# Minibinder interactions with a death-on-curing family toxin

Target, a type II toxin-antitoxin system death-on-curing family toxin from Methanothrix sp.: MDKVHAMAFDLKKGIIIIIHEDLIRRGGEVSGIRDEGTIDYILDKINGADDVFEKAAWALYMSRLHPFYDGNKRTAFVLAAMILRIYRYWIGKQDEEEIHQLLHKISNSDHECDVEDIKRWLKKKSRRWWATVQRTLYDYS

Starting binder, 84 residues: MSVVDLAVRAFNELSPYLTPEELEEIRDGAEDIVDIAASIDDDDDDVDDDDREAAKSVIRLILLAFYLKRRLRRGRGGRRRRRR

The target site combined nonpolar helical surfaces, including Phe77, Val78, Met82 and Ile86, with charged residues such as Asp22, Lys73, Arg74 and Arg85. The binder met it with helix 2, helix 3 and the acidic loop between them. All structures and binding outcomes here were computed by a predictive model, not measured.

Each variant was compared with the parent sequence, meaning the best design up to that point. Mutations always refer to the binder, and the residues they contact belong to the target.

## The loop and its flanking helices

The first variant was D46P+R73Y. In the binder, loop residue Asp46 had only grazed target Arg74, as helix 3 residue Arg73 had target Met7. The pair was predicted to strengthen binding and became the parent sequence. Pro46 made a backbone hydrogen bond to target Arg25, and Tyr73 packed against target Ala8. Proline may have stiffened the loop while the aromatic ring covered a small nonpolar surface, but their contributions could not be separated.

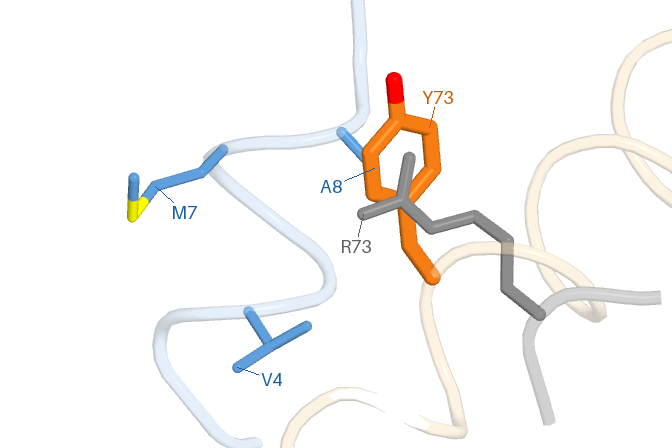
R73Y near target Val4, Met7 and Ala8, with the old side chain gray, the new one orange and target residues blue. These views use one predicted model apiece and draw its polar contacts as dashes; some don't hold up in repeat predictions, and the text doesn't count them.

E25M+D43P replaced Glu25 in helix 2, which formed a salt bridge with target Arg88 and rested on Trp129, and loop residue Asp43, which lay against the like-charged target Asp70. Predicted binding was essentially unchanged. Met25 packed against Arg85 and Trp129, while Pro43 had no stable partner. New packing and relief of repulsion may have offset the lost salt bridge.

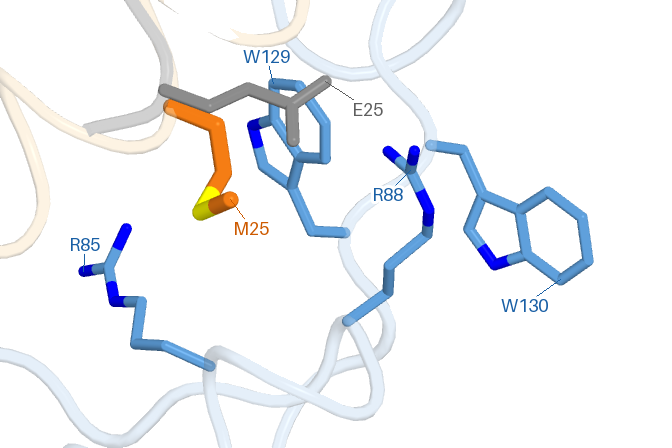
E25M with target Arg85, Arg88, Trp129 and Trp130.

## Helix 3 and the nearby end of helix 1

In F66Y+R71K, the original Phe66 lay against target Phe9 and Ile86, whereas Arg71 had no lasting contact. Both mutations were predicted to be tolerated together, without gain. Tyr66 kept those partners and reached Leu11 and Ile15, suggesting that the shared aromatic ring already did the useful work. Lys71 stayed off the target.

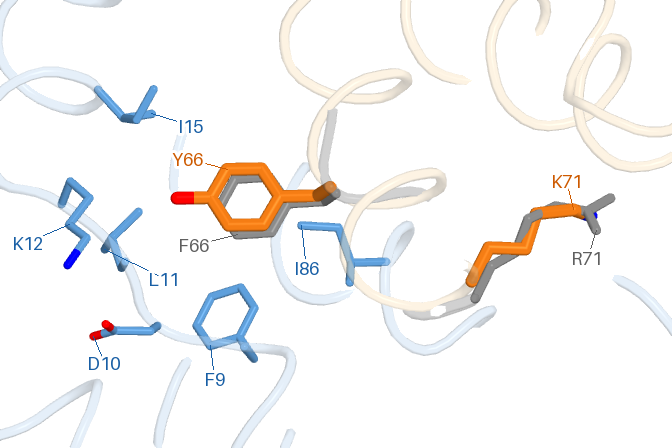
F66Y+R71K, with target Phe9, Asp10, Leu11, Lys12, Ile15 and Ile86.

V3R+R70L changed Val3, a helix 1 residue without a partner, and Arg70, which touched target His5 and hydrogen-bonded to the Ile86 backbone but sat near positive Arg88. The variant was predicted to bind much like its parent. Arg3 formed salt bridges with Glu21 and Asp22, and Leu70 packed on Ile86. Exposed salt bridges often yield little because they compete with water, and Leu70 may have traded a hydrogen bond for less repulsion.

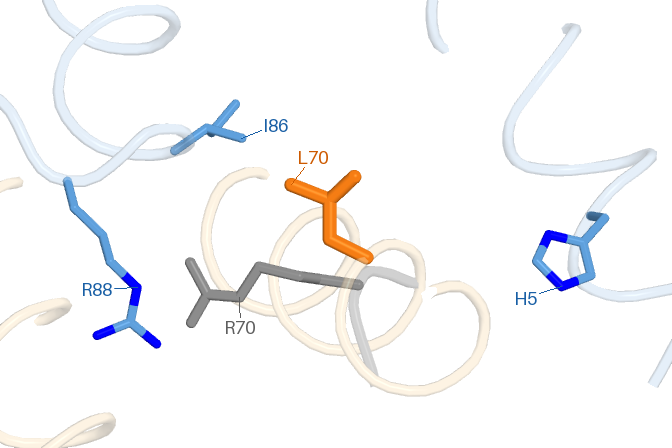
R70L beside target His5, Ile86 and Arg88.

A54R+K69R altered two peripheral residues: Ala54 skimmed target Asp22, and Lys69 skimmed Ala8 and Asp10. The prediction showed no appreciable change in binding. Arg54 gained a salt bridge and a hydrogen bond with Asp22 but approached target Arg26, so attraction and repulsion perhaps cancelled. Arg69 bonded to the Asp10 backbone.

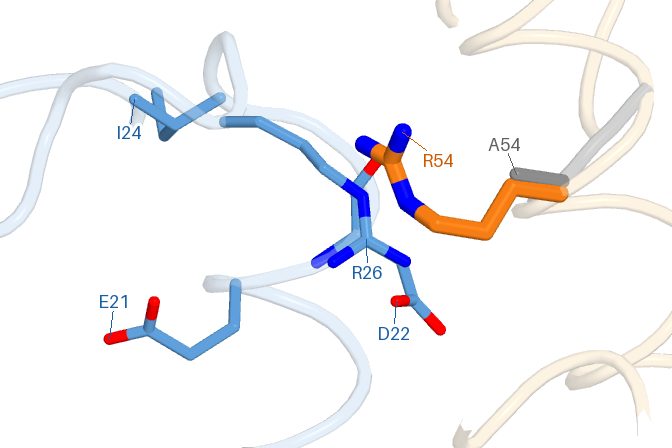
A54R among target Glu21, Asp22, Ile24 and Arg26.

## The loop and the central hydrophobic patch

D45G+L63I involved Asp45, whose backbone hydrogen-bonded to target Arg74, and Leu63, which packed on target Met82. It was predicted to be tolerated, with no advantage. Gly45 retained the bond, which needed no side chain, and Ile63 shifted to Ile86, apparently exchanging one nonpolar contact for a comparable one.

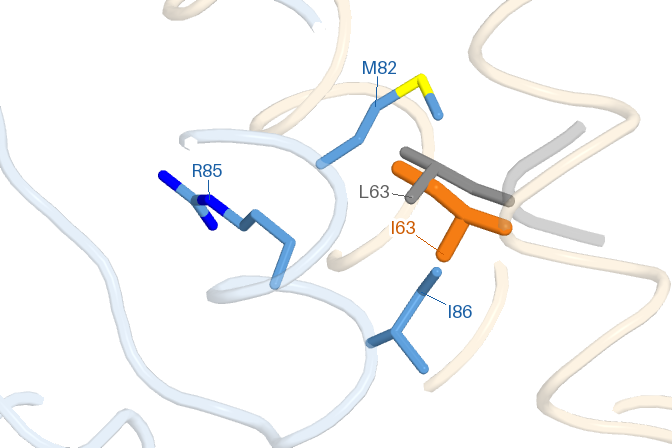
L63I with target Met82, Arg85 and Ile86.

D44S+V47L changed two loop residues, of which Asp44 had no steady partner and Val47 only brushed target Arg74. This combination was predicted to be advantageous and was carried forward as the parent sequence. Leu47 packed against target Leu23 and Ile24, while Ser44 lightly touched Ile24, Asp70, Gly71 and Arg74. Leucine's longer reach and a less crowded negative charge were both plausible causes, though neither was isolated. Several backbone hydrogen bonds disappeared despite the gain.

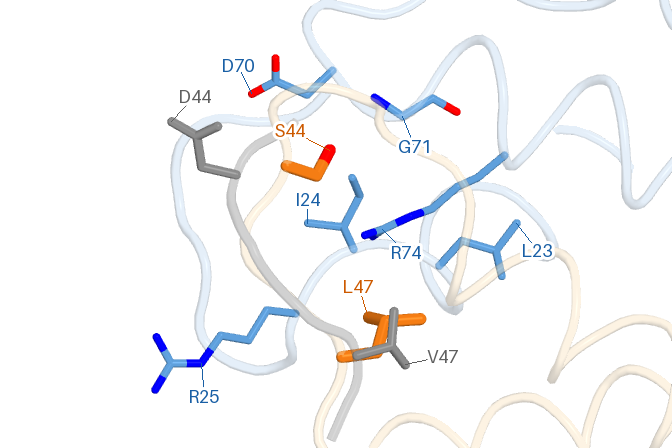
D44S+V47L with target Leu23, Ile24, Arg25, Asp70, Gly71 and Arg74.

Next came V3R+D45G. Val3 still had no partner, and Asp45 now rested against target Arg25. Binding was predicted to stay about level. Arg3 again paired with Glu21 and Asp22, and Gly45 bonded through its backbone to target Arg74. Binder Leu47 lost its contact with Ile24, so the loop seemed to have exchanged interactions.

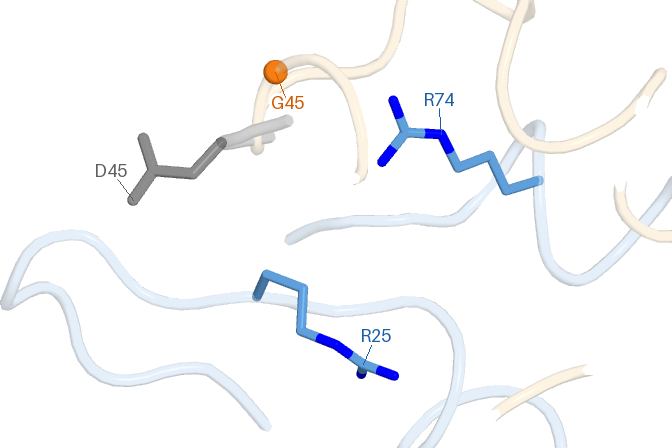
D45G near target Arg25 and Arg74.

## Helix 2, the loop and the face of helix 3

A37E+R70T replaced Ala37, which lay just within reach of target Leu23, Arg74, Phe77 and Val78, and Arg70, still bonded to the Ile86 backbone near Arg88. It was predicted to weaken binding. Glu37 formed a salt bridge with Arg74 but also pressed against Leu23 and Val78, while Thr70 barely reached His5. Placing a carboxylate among nonpolar groups may have cost more than the bridge returned. Leucine had been tolerated at position 70, which cast suspicion on Glu37 without clearing threonine.

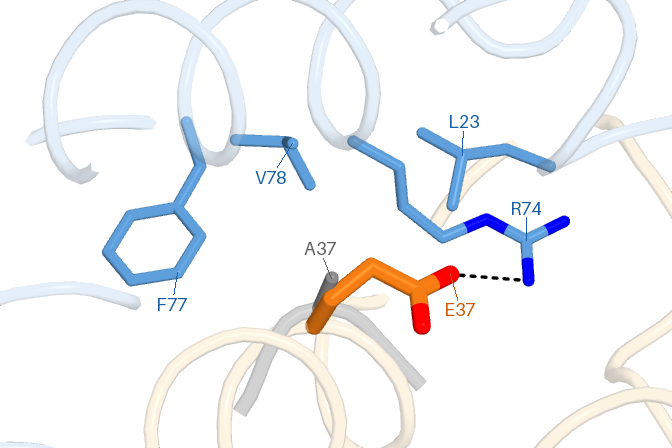
A37E with target Leu23, Arg74, Phe77 and Val78.

In I59V+F66Y, Ile59 had packed on target Met82, and Phe66 on Phe9 and Ile86. The pair was predicted to be neutral. Val59 still reached Met82, suggesting that the extra carbon was dispensable. Tyr66 extended to Leu11 and Ile15 and hydrogen-bonded to the Asp10 and Lys12 backbones, perhaps merely replacing bonds to water.

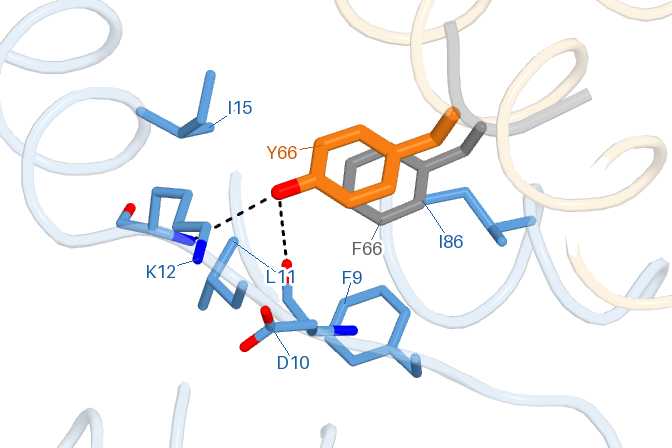
F66Y with target Phe9, Asp10, Leu11, Lys12, Ile15 and Ile86.

I40S+Y67I changed Ile40, nestled among target Lys73, Arg74, Phe77 and Leu103, and Tyr67, which scarcely met Arg85. The variant was predicted to be damaging. Ser40 only grazed His100, Ile67 had no stable contact, and binder Asp41 and Asp42 lost backbone hydrogen bonds to Lys73 and Asn72, respectively. The likeliest explanation was that small, polar serine could not replace a hydrophobic anchor that also positioned the loop.

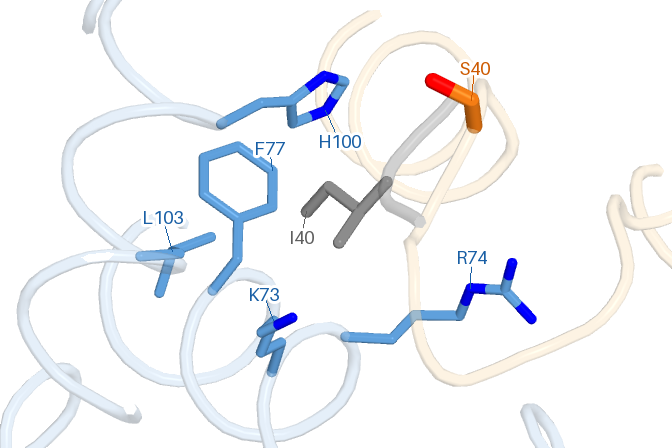
I40S with target Lys73, Arg74, Phe77, His100 and Leu103.

D45G+R70L removed the side chains that met target Arg25 and the Ile86 backbone, respectively. It was predicted neither to strengthen nor to weaken binding. Gly45 bonded to target Arg74, and Leu70 this time settled on Ala8. As before, losing the repulsion from Arg88 may have compensated for the missing hydrogen bond.

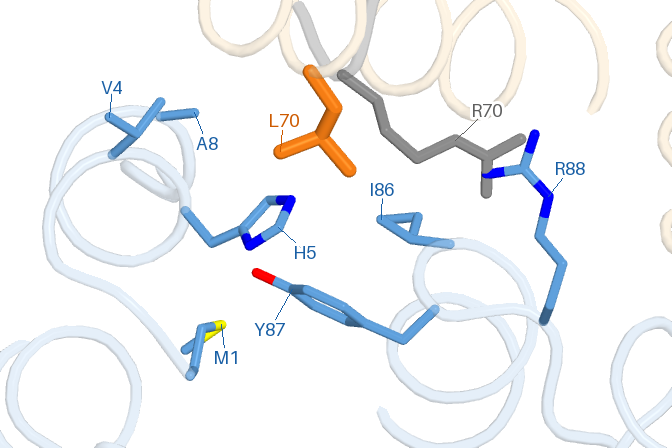
R70L near target Met1, Val4, His5, Ala8, Ile86, Tyr87 and Arg88.

## Along helix 3 and the interface rim

D51E+F66V lengthened Asp51, which lay against target Arg25, and shortened Phe66, which spanned Phe9 and Ile86. These mutations were predicted to weaken binding. Glu51 gained a salt bridge with Arg25 and a hydrogen bond to the Arg26 backbone, but Val66 reached only Ile86, and helix 2 also lost contacts. Since tyrosine had been tolerated at position 66, loss of the ring was the more probable cause, although Glu51 was never tested separately.

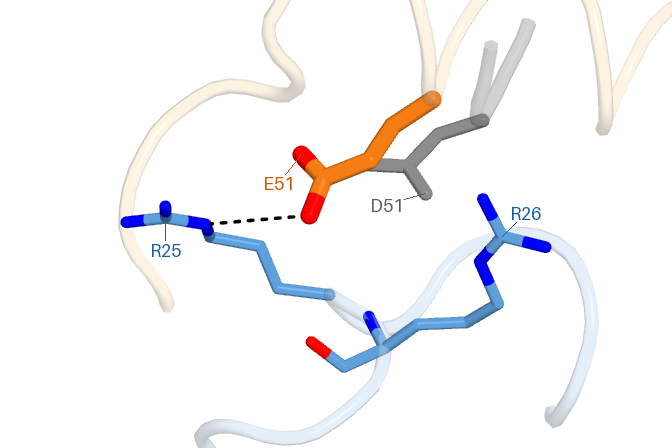
D51E beside target Arg25 and Arg26.

V3R+Y73E replaced the unengaged Val3 and also Tyr73, which packed on target Met7. It was predicted to be tolerated, leaving binding about the same. Arg3 made its usual salt bridges, while Glu73 hardly touched Met7 and Ala8. Because V3R had brought no evident gain elsewhere, this suggested that the ring at position 73 was not essential.

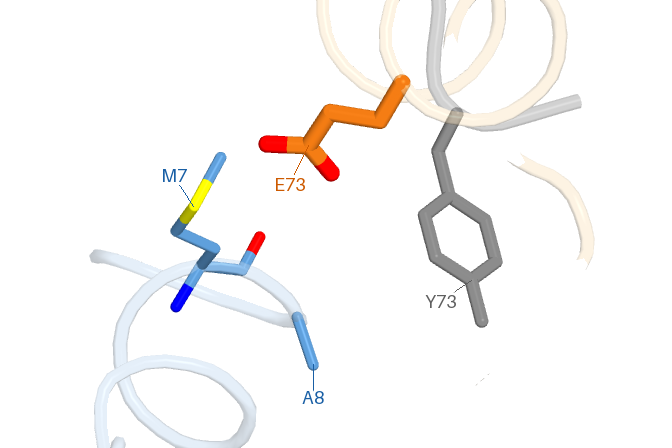
Y73E near target Met7 and Ala8, with the old binder superimposed on the new pose.

D45G+F66Y revisited Asp45, against target Arg25, and Phe66, against Phe9 and Ile86. Predicted binding remained similar. Gly45 again bonded to target Arg74, and Tyr66 added Ile15 to the ring's partners, consistent with either aromatic residue serving here.

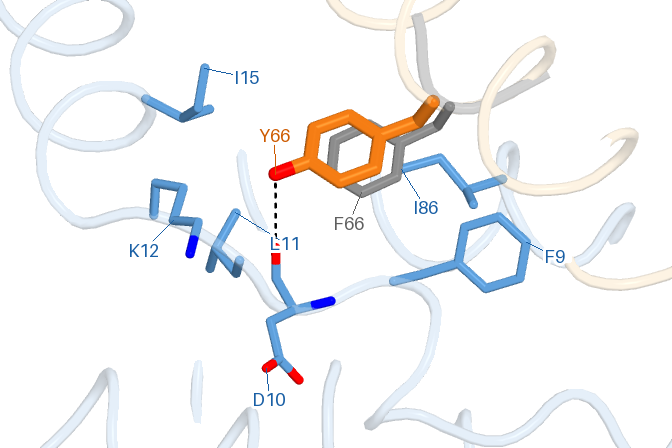
F66Y and target Phe9, Asp10, Leu11, Lys12, Ile15 and Ile86.

A55F+L61A enlarged Ala55, which touched target Asp22, and trimmed Leu61, which had no steady target contact. The net effect on binding was predicted to be negligible. Phe55 reached Asp22, Leu23 and Val78, and Ala61 remained unengaged. Binder Leu47 lost its packing on Leu23 and Ile24, so the two large side chains may have competed for one patch.

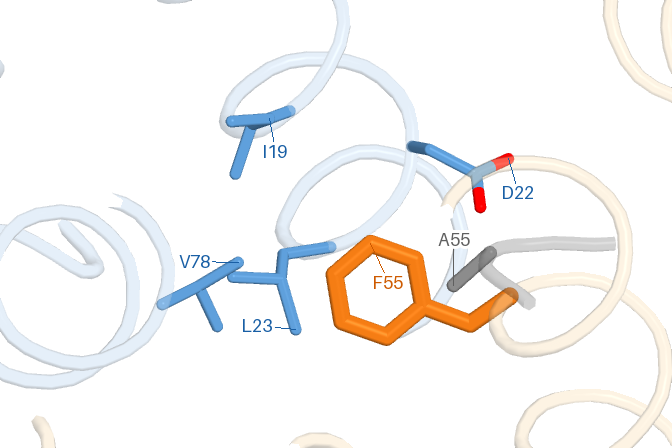
A55F with target Ile19, Asp22, Leu23 and Val78.

V4A+R74A shortened binder Val4, which had no partner, and binder Arg74, which only skimmed target Val4. The pair was predicted to be tolerated without benefit. The alanines were just as uninvolved, as might be expected at the edge of the site.

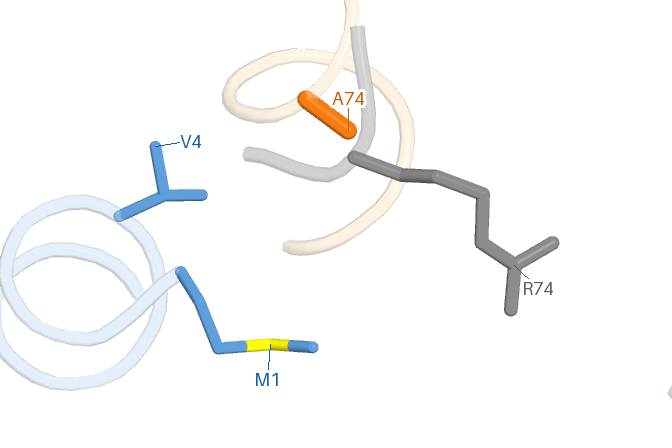
R74A near target Met1 and Val4.

## What the target favors

The best design combined D44S, D46P, V47L and R73Y. It was predicted to bind far better than the starting sequence, with a confidently modelled interface.

Final sequence: MSVVDLAVRAFNELSPYLTPEELEEIRDGAEDIVDIAASIDDDSDPLDDDDREAAKSVIRLILLAFYLKRRLYRGRGGRRRRRR

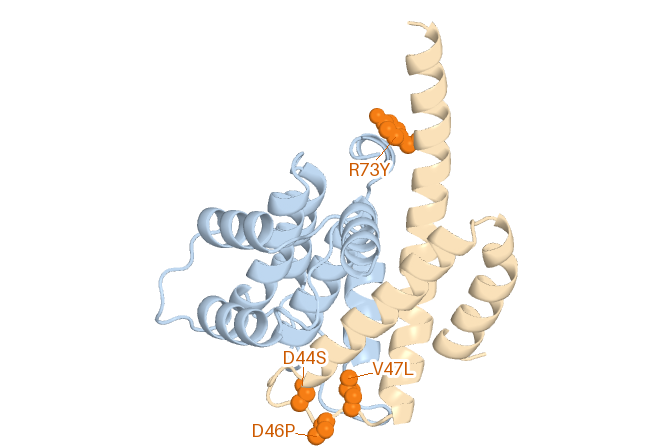
The final complex, with the target pale blue, the binder pale orange and side chains that differ from the start as orange spheres.

The predictions favored a hydrophobic core. Binder Ile33, Ile36, Ile59, Ile62 and Leu63 covered the surface around target Phe77, Val78 and Met82, and conservative swaps were tolerated at 59 and 63. The paired mutations pointed toward a substantial nonpolar side chain at 40, against target Phe77 and Leu103, and an aromatic ring at 66, against target Phe9 and Ile86.

In the loop, the predictions favored fewer acids, with Ser44, Pro46 and a Leu47 able to reach target Leu23 and Ile24. Binder Asp42 remained hydrogen-bonded to the target backbone from Asn72 to Arg74. Binder Glu25, Asp32 and Asp35 complemented target Arg88, Arg85 and Lys93, although methionine was tolerated at 25.

The predictions argued against shrinking residues 40 or 66 and against placing a charged side chain at the confined position 37. Extra salt bridges from rim positions 3 and 54 brought no evident predicted benefit.